The starting design is a 68-residue minibinder that lays two helices against a mostly loop-built surface of a phosphoesterase from Bacillota.

Target sequence: MKRVGIISDTHDVLRCEVKEILKGCDAVIHGGDITTEEVLEEIRRLGNVYVVRGNNDWRFREKLQKSLRFEIEGVRFFLTHDKRDVSRRLEDVDVVIFGHSHKYYQETIDGRLWLNPGACGRPRFGLGLTMAVMEIEEGQFQVEKISLDSVKKRLFEDPRKGILR

Starting binder: RKLTWDDYREVRREAIEAARLTSRDMVVDDGITDPRAARARYDMNMDGFMAPINPAMADVERTILAQQ

Predicted complex (target, then binder):
Amino acid sequence: MKRVGIISDTHDVLRCEVKEILKGCDAVIHGGDITTEEVLEEIRRLGNVYVVRGNNDWRFREKLQKSLRFEIEGVRFFLTHDKRDVSRRLEDVDVVIFGHSHKYYQETIDGRLWLNPGACGRPRFGLGLTMAVMEIEEGQFQVEKISLDSVKKRLFEDPRKGILR
Amino acid sequence: RKLTWDDYREVRREAIEAARLTSRDMVVDDGITDPRAARARYDMNMDGFMAPINPAMADVERTILAQQ
């Protein structure tokens, strides 16, 4: 089983609560609008990363592609920032991931998942901050939406309190 | 490779076009059909997209000027 952290639209901040969730993941998918070298370096330190450039990622125009196709544990992905750039050839795609609107979206259409993890950087458009976590085993997957406000309280609790000599 | 003022114009045009199209789509996706409410929401959406575009374009400009 693989655990995949799915984020987008971090812009100039990778929040600590997001990093803590991503440290528990085997792979990270980023839907673009990273905007700064610092955030890109933080994401890449997490290891196995799939990242595309977004509309505000001009400094990465030579480092990052606009779209990626890849496979994790038998699940086939198409990743792009703006859903308007999604290929018309999706016969070999199980999951389409995009961003840009900052709005969480999850719908299966004709056997294919369309997923926007929302934004996890700065609140915009009156929307809360979100991400997704996907668990994959042998070509099957499950997706959990994570609202980052509720996770923040849980992640800062120390499970080792009370273990003293 | 050095950035040019043609690159500046292209980057800006592409970012604003994407913002315009998605601002409109967000109104439709939220089910807003009243013309006055749709325009107000579209304008709010555009303000949200311009917020990160403006500093990104300032960065492009600074990079071009530093090359001179």
């Amino acid at each position: 089983m693989k655990r995949v952290g799915i984020i987008s639209d971090t812009h100039d901040v990778l929040r600590c609560e997001v990093k803590e969730i991503l440290k528990g993941c085997d792979a990270v998918i980023h839907g673009g609008d990273i905007t700064t070298e610092e955030v890109l370096e933080e994401i890449r330190r997490l290891g196995n990363v799939y990242v595309v450039r977004g509309n505000n990622d001009w400094r990465f125009r030579e480092k990052l592609q606009k779209s990626l196709r890849f496979e994790i544990e038998g699940v086939r992905f198409f990743l792009t920032h703006d859903k308007r750039d999604v290929s018309r050839r999706l016969e070999d795609v199980d999951v389409v991931i995009f961003g840009h609107s900052h709005k969480y979206y999850q719908e299966t259409i004709d056997g294919r998942l369309w997923l926007n993890p929302g934004a996890c950087g700065r609140p915009r458009f009156g929307l809360g901050l979100t991400m997704a976590v996907m668990e994959i085993e042998e070509g099957q997957f499950q997706v959990e939406k994570i609202s980052l406000d509720s996770v923040k309280k849980r992640l800062f609790e120390d499970p080792r309190k009370g273990i003293l000599r | 490779r050095k950035l040019t003022w043609d690159d500046y114009r292209e980057v800006r045009r592409e970012a604003i076009e994407a913002a315009r199209l998605t601002s409109r789509d967000m109104v439709v996706d939220d089910g807003i059909t009243d013309p006055r409410a749709a325009r107000a929401r579209y304008d709010m959406n555009m303000d949200g997209f311009m917020a990160p575009i403006n500093p990104a374009m300032a960065d492009v400009e600074r990079t071009i000027l530093a090359q001179q």

Helix 1 of the binder runs past target residues R84, H100, S101 and K103, while helix 2 reaches from the target's F125 and R124 across to its W58 and R59. All structures and binding outcomes here are computed, not measured. Each candidate is made from the best design so far, which I call the template, and compared with it. Mutations are always in the binder.

## Candidate 1: A19Q

Consider A19Q, at a helix 1 alanine that only grazes target H100. Relative to the template, predicted affinity is sharply lowered. No reliable pose emerges, but a plausible reading is that glutamine needs more room than this spot offers.

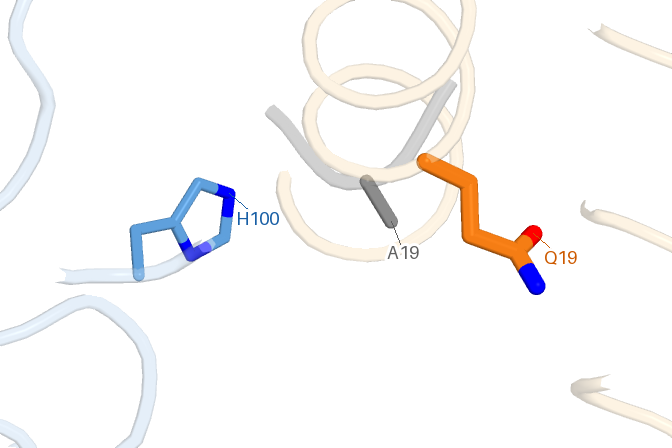
A19Q laid onto the template's pose near target H100, with the old side chain gray, the new one orange and target residues blue. In every panel, a dashed line is a polar contact in that particular model; the text goes by what most predictions agree on, which may be fewer bonds.

## Candidate 2: T22Q

T22, in helix 1, hydrogen bonds to target H100 and rests against both it and S101. Variant T22Q behaves as a compromised binder in the prediction. Its placement is uncertain; the longer side chain probably cannot put its polar group where the threonine hydroxyl sits.

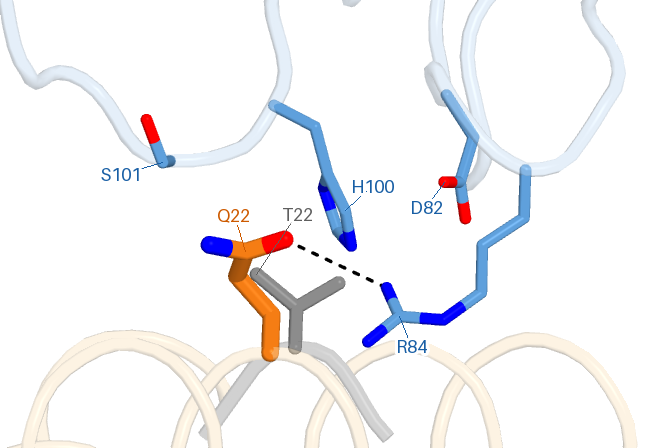
T22Q with target D82, R84, H100 and S101.

## Candidate 3: D25Y

D25Y replaces the helix 1 aspartate that forms a salt bridge with target R84. For predicted binding, this is very harmful. There is no trustworthy pose to inspect, though losing the negative charge and adding a bulky ring could both contribute.

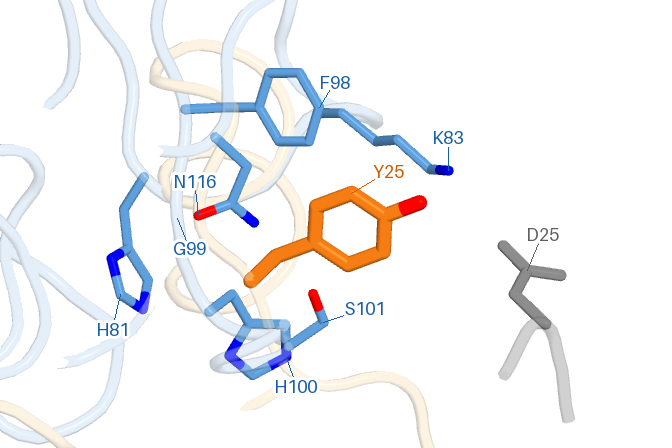
D25Y laid onto the template's pose, with target residues including K83, H100 and S101.

## Candidate 4: P52D

P52, in helix 2, lies against target H11, N56 and R124. P52D yields a binder predicted to grip the target more firmly, and it becomes the template.

The aspartate stays against target H11 and forms a salt bridge with R124. Elsewhere, binder V11 now meets target W58 and binder N45 meets target F125, while binder L3 leaves target R61 and binder A56 loses its backbone hydrogen bond to target W58. The new charge pair is the likeliest benefit, although removing a proline may also let the helix settle differently.

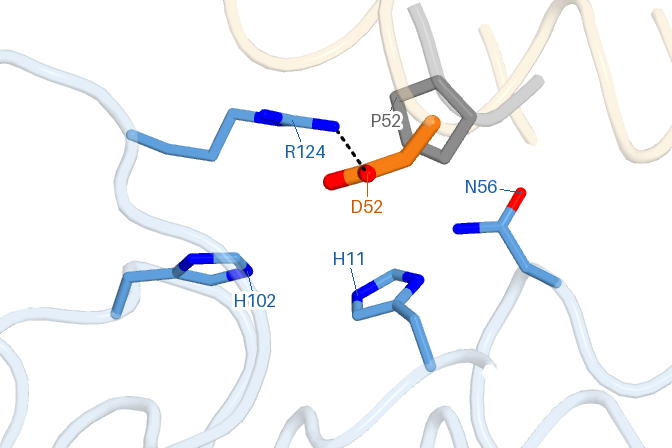
P52D with target H11, N56, H102 and R124.

## Candidate 5: F49D

The ring of F49, in helix 2, contacts target H100 and F125. The binder bearing F49D is expected to engage the target far less tightly than the template does. It finds no dependable pose, presumably because a small, charged group cannot replace an aromatic surface and is costly to bury.

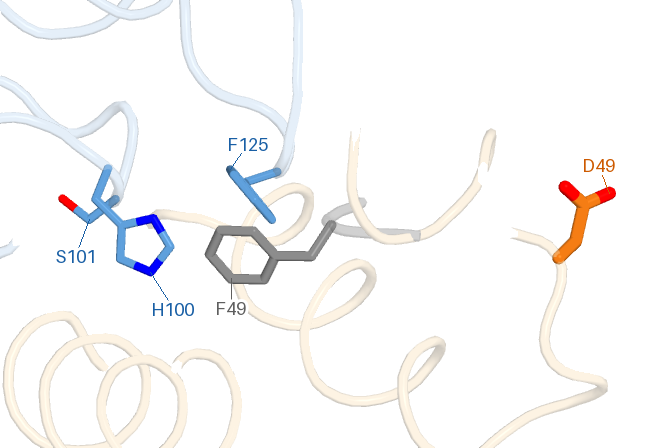
F49D laid onto the template's pose beside target H100, S101 and F125.

## Candidate 6: E14K

E14K reverses the charge of a helix 1 glutamate that pairs with target R61 in the template. Predicted binding moves steeply downward. The bound arrangement is unresolved, but lysine would be expected to turn an attraction to that arginine into repulsion.

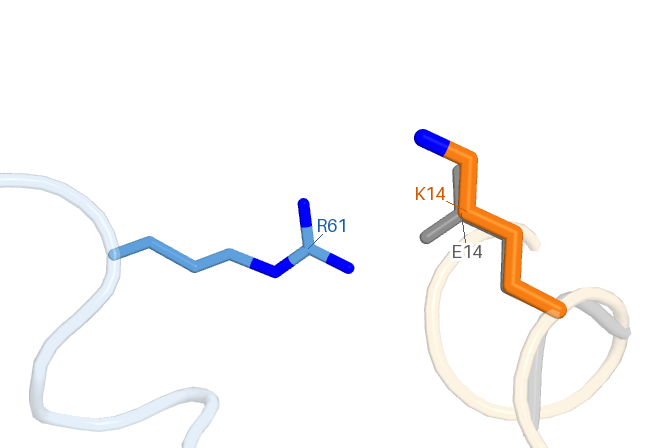
E14K laid onto the template's pose beside target R61.

## Candidate 7: M26W

Take M26W, at a helix 1 methionine that leans on target F125. Computed affinity falls far below the template's.

Tryptophan touches target S101, K103 and F125, and binder E14 gains a salt bridge to target K66. However, binder M44 and N45 both lose contact with target F125. The large ring may disturb the fit of its neighbors, so a side chain that touches more of the target need not make a better interface.

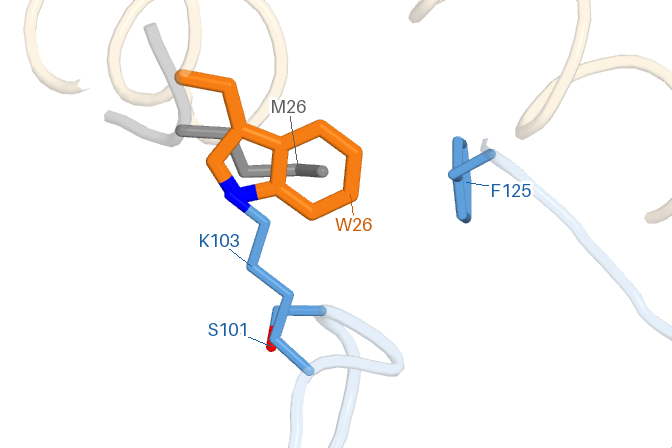
M26W with target S101, K103 and F125.

## Candidate 8: D30W

D30, in helix 1, makes a salt bridge with target K103. Variant D30W is modelled as a weaker binder than the template.

The tryptophan lies against target K103 and L127, and binder R41 gains a hydrogen bond to the backbone of target F125. Meanwhile, binder V11 leaves target W58, and binder A18 loses its backbone hydrogen bond to target H100. The gains apparently do not repay these losses and the missing charge pair.

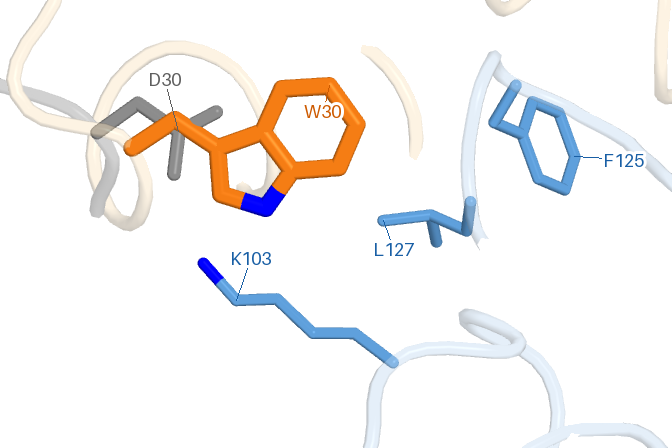
D30W with target K103, F125 and L127.

## Candidate 9: M44W

M44, in helix 2, sits against target F125. For modelled binding, M44W is severely damaging. No convincing complex results, and I suspect the rigid indole cannot fit where the flexible methionine does.

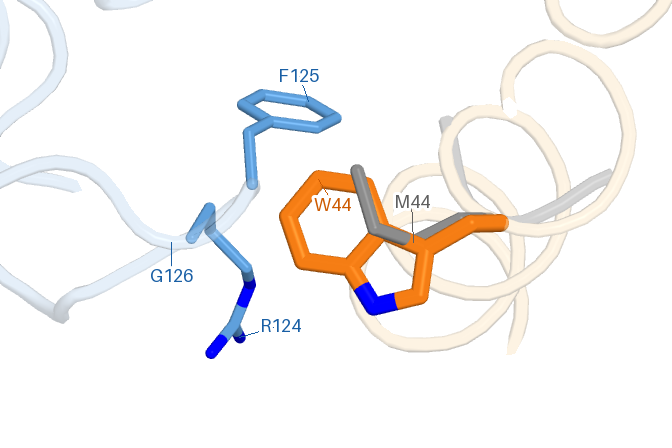
M44W laid onto the template's pose beside target R124, F125 and G126.

## Candidate 10: D30G

D30G removes the helix 1 side chain that pairs with target K103. It yields a binder predicted to hold the target less firmly. Glycine makes no lasting contact, and binder N45 loses touch with target F125. Since both a large and a tiny replacement fall short, the lost salt bridge is the simplest shared explanation.

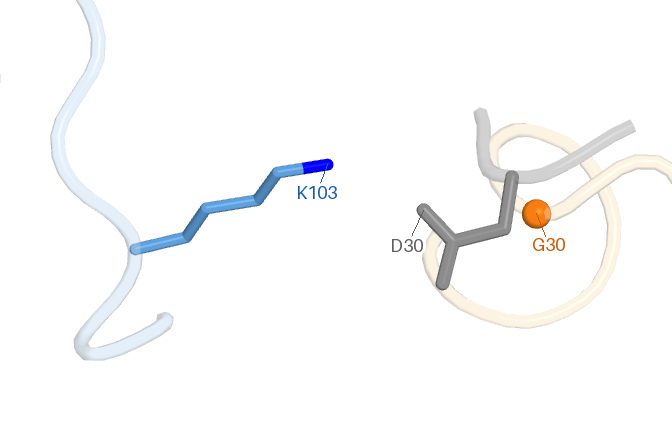
D30G with target K103.

## Candidate 11: T22I

In the current template, binder T22 hydrogen bonds to target R84 and H100 and nestles against H100 and S101. With T22I, the binder is predicted to engage much less tightly. Its pose is unreliable. Isoleucine keeps threonine's branching but is larger and has no hydroxyl, so this result and T22Q together suggest a need for a compact hydrogen-bonding group.

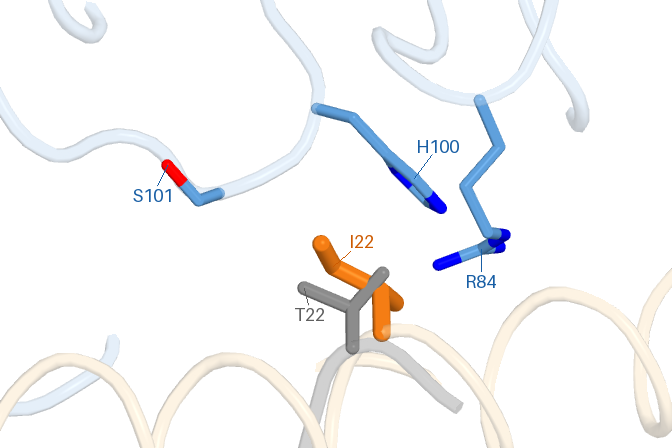
T22I with target R84, H100 and S101.

## Candidate 12: F49L

F49L puts an aliphatic side chain in place of the helix 2 ring that meets target H100 and F125. The direction of predicted binding is strongly downward. As with F49D, no pose can be trusted. Hydrophobicity alone seems insufficient here, and the size or flat face of the ring probably matters.

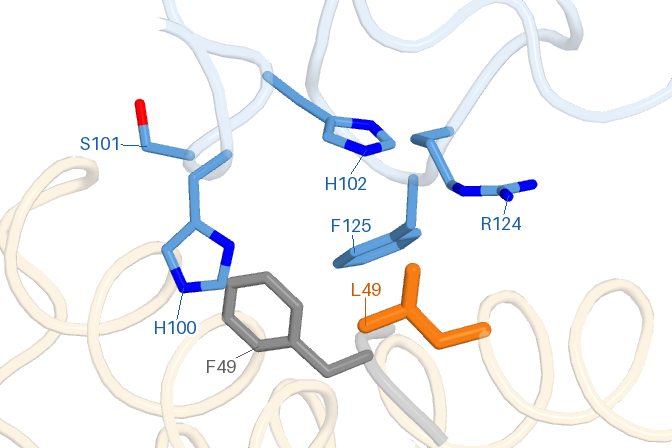
F49L with target H100, S101, H102, R124 and F125.

## Candidate 13: M26I

Consider M26I, a hydrophobic swap of similar size at the helix 1 position touching target F125. Expected affinity is greatly lowered, and the binder has no well-defined placement. Isoleucine branches close to the backbone and has less reach. Taken with M26W, this suggests that methionine's slim, flexible shape is what suits the site.

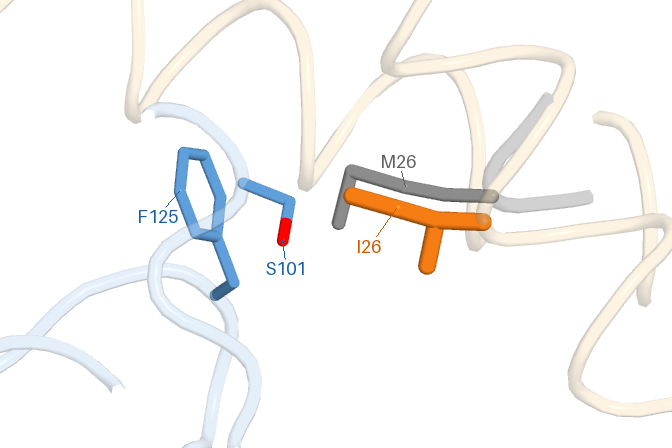
M26I with target S101 and F125.

## Candidate 14: V11Q

V11, in helix 1, rests on target W58. Variant V11Q behaves as a badly compromised binder in the calculation. Without a credible pose the reason is tentative: a longer, neutral, polar side chain may give up valine's packing and gain nothing strong in return.

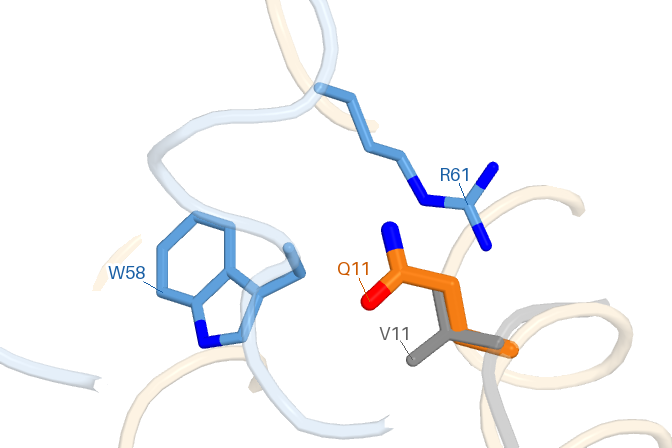
V11Q laid onto the template's pose beside target W58 and R61.

## Candidate 15: A51W

A51, in helix 2, sits against target R124. For predicted binding, A51W is harmful. Despite its size, the tryptophan only brushes that arginine, although binder D52 gains a hydrogen bond to target H11. The small methyl group seems to allow a snug contact that the ring cannot reproduce.

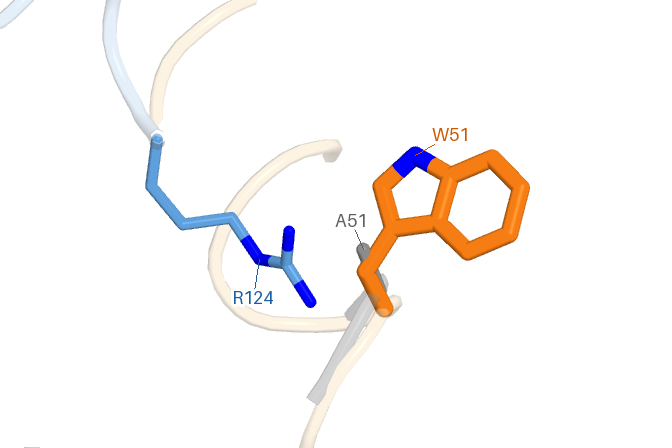
A51W with target R124.

## Candidate 16: N45Y

N45, in helix 2, touches target F125. N45Y yields a binder computed to grip more firmly, and it joins P52D in the template. Tyrosine contacts the same phenylalanine, with no change of partners elsewhere. An aromatic ring probably gives that nonpolar side chain a broader, better-matched surface than a small amide does.

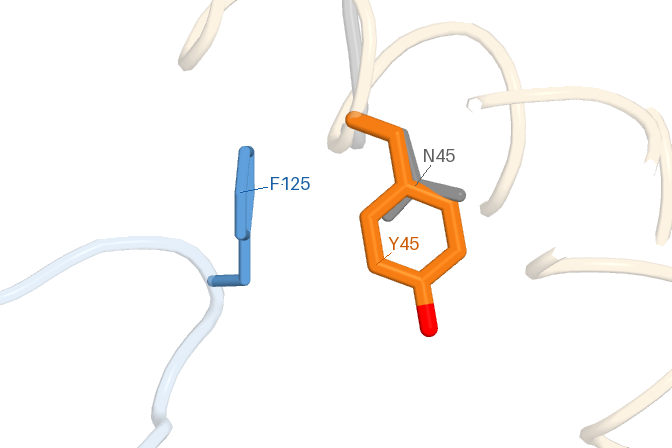
N45Y with target F125.

## Candidate 17: V60M

V60, in helix 2, lies against target W58. The binder bearing V60M is predicted to engage more tightly than the template, so the mutation is carried forward. The partner is unchanged, and the contacts alone do not explain the gain. Methionine may mold better to the indole, and it is also generally more comfortable in a helix than valine.

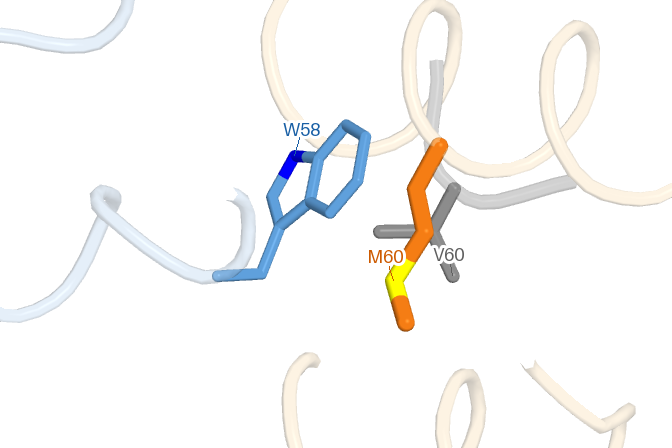
V60M with target W58.

## Candidate 18: V11D

V11D puts a charge on the helix 1 position that now contacts both target W58 and R61. Predicted binding shows no clear move either way, and the template keeps valine. Aspartate gives up the packing but forms a salt bridge with target R61. That looks like an even trade, and one the neutral glutamine of V11Q cannot make, though the two come from different templates.

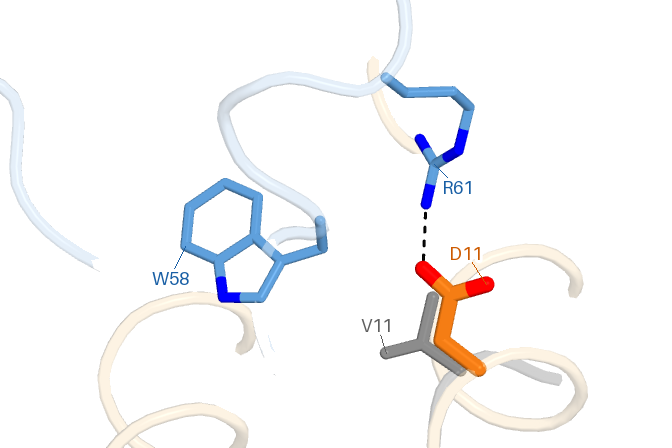
V11D with target W58 and R61.

## Candidate 19: R1K

Take R1K, in the binder's N-terminal loop, where arginine just skims target E62. Predicted affinity is neither appreciably raised nor lowered, so the template stands. Lysine has no persistent target contact, which suggests that this peripheral position contributes little.

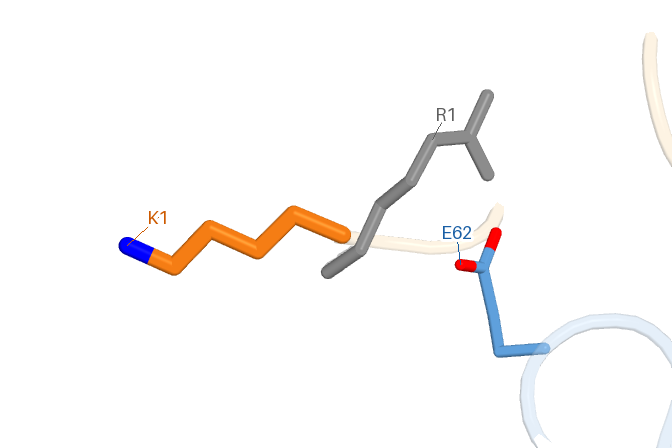
R1K with target E62.

## The resulting design

The best design overall is P52D/N45Y/V60M. It has a confidently modelled interface and is predicted to bind far better than the starting design.

Final sequence: RKLTWDDYREVRREAIEAARLTSRDMVVDDGITDPRAARARYDMYMDGFMADINPAMADMERTILAQQ

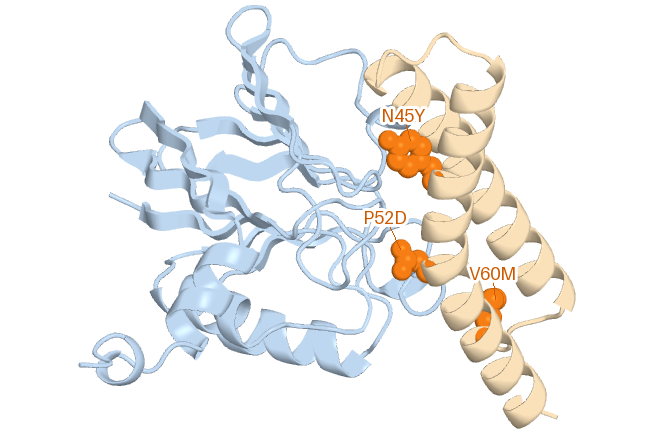
The whole final complex, with the target pale blue, the binder pale orange and the P52D/N45Y/V60M side chains as orange spheres.

## What this target wants

The predictions favor well-fitted packing around two aromatic residues of the target. Target F125 is surrounded by binder M26, M44, Y45 and F49, with flexible methionines preferred at 26 and 44 and aromatic rings at 45 and 49. Target W58 is met by binder L3, V11, D59, M60 and T63, along with a backbone hydrogen bond from A56. Methionine is favored over valine at 60, and position 11 accepts either valine for packing or aspartate to pair with target R61.

They also favor acidic side chains opposite the target's basic ones. Binder D25, D30 and D52 pair with target R84, K103 and R124, respectively. Binder E10 and D59 pair with target R61 and R59 in the final model, although no candidate tests them. Near target H100, the preference is for small binder residues: alanine at 19 and threonine, with its hydroxyl, at 22.

On these predictions, avoid removing the binder's acids at 25 or 30, reversing the charge at 14, or putting glutamine at 11, 19 or 22. Tryptophan is disfavored everywhere it is tried, at 26, 30, 44 and 51. Even the modest-looking T22I, M26I and F49L carry large predicted costs, so the center of this interface appears to need a close match in both shape and chemistry.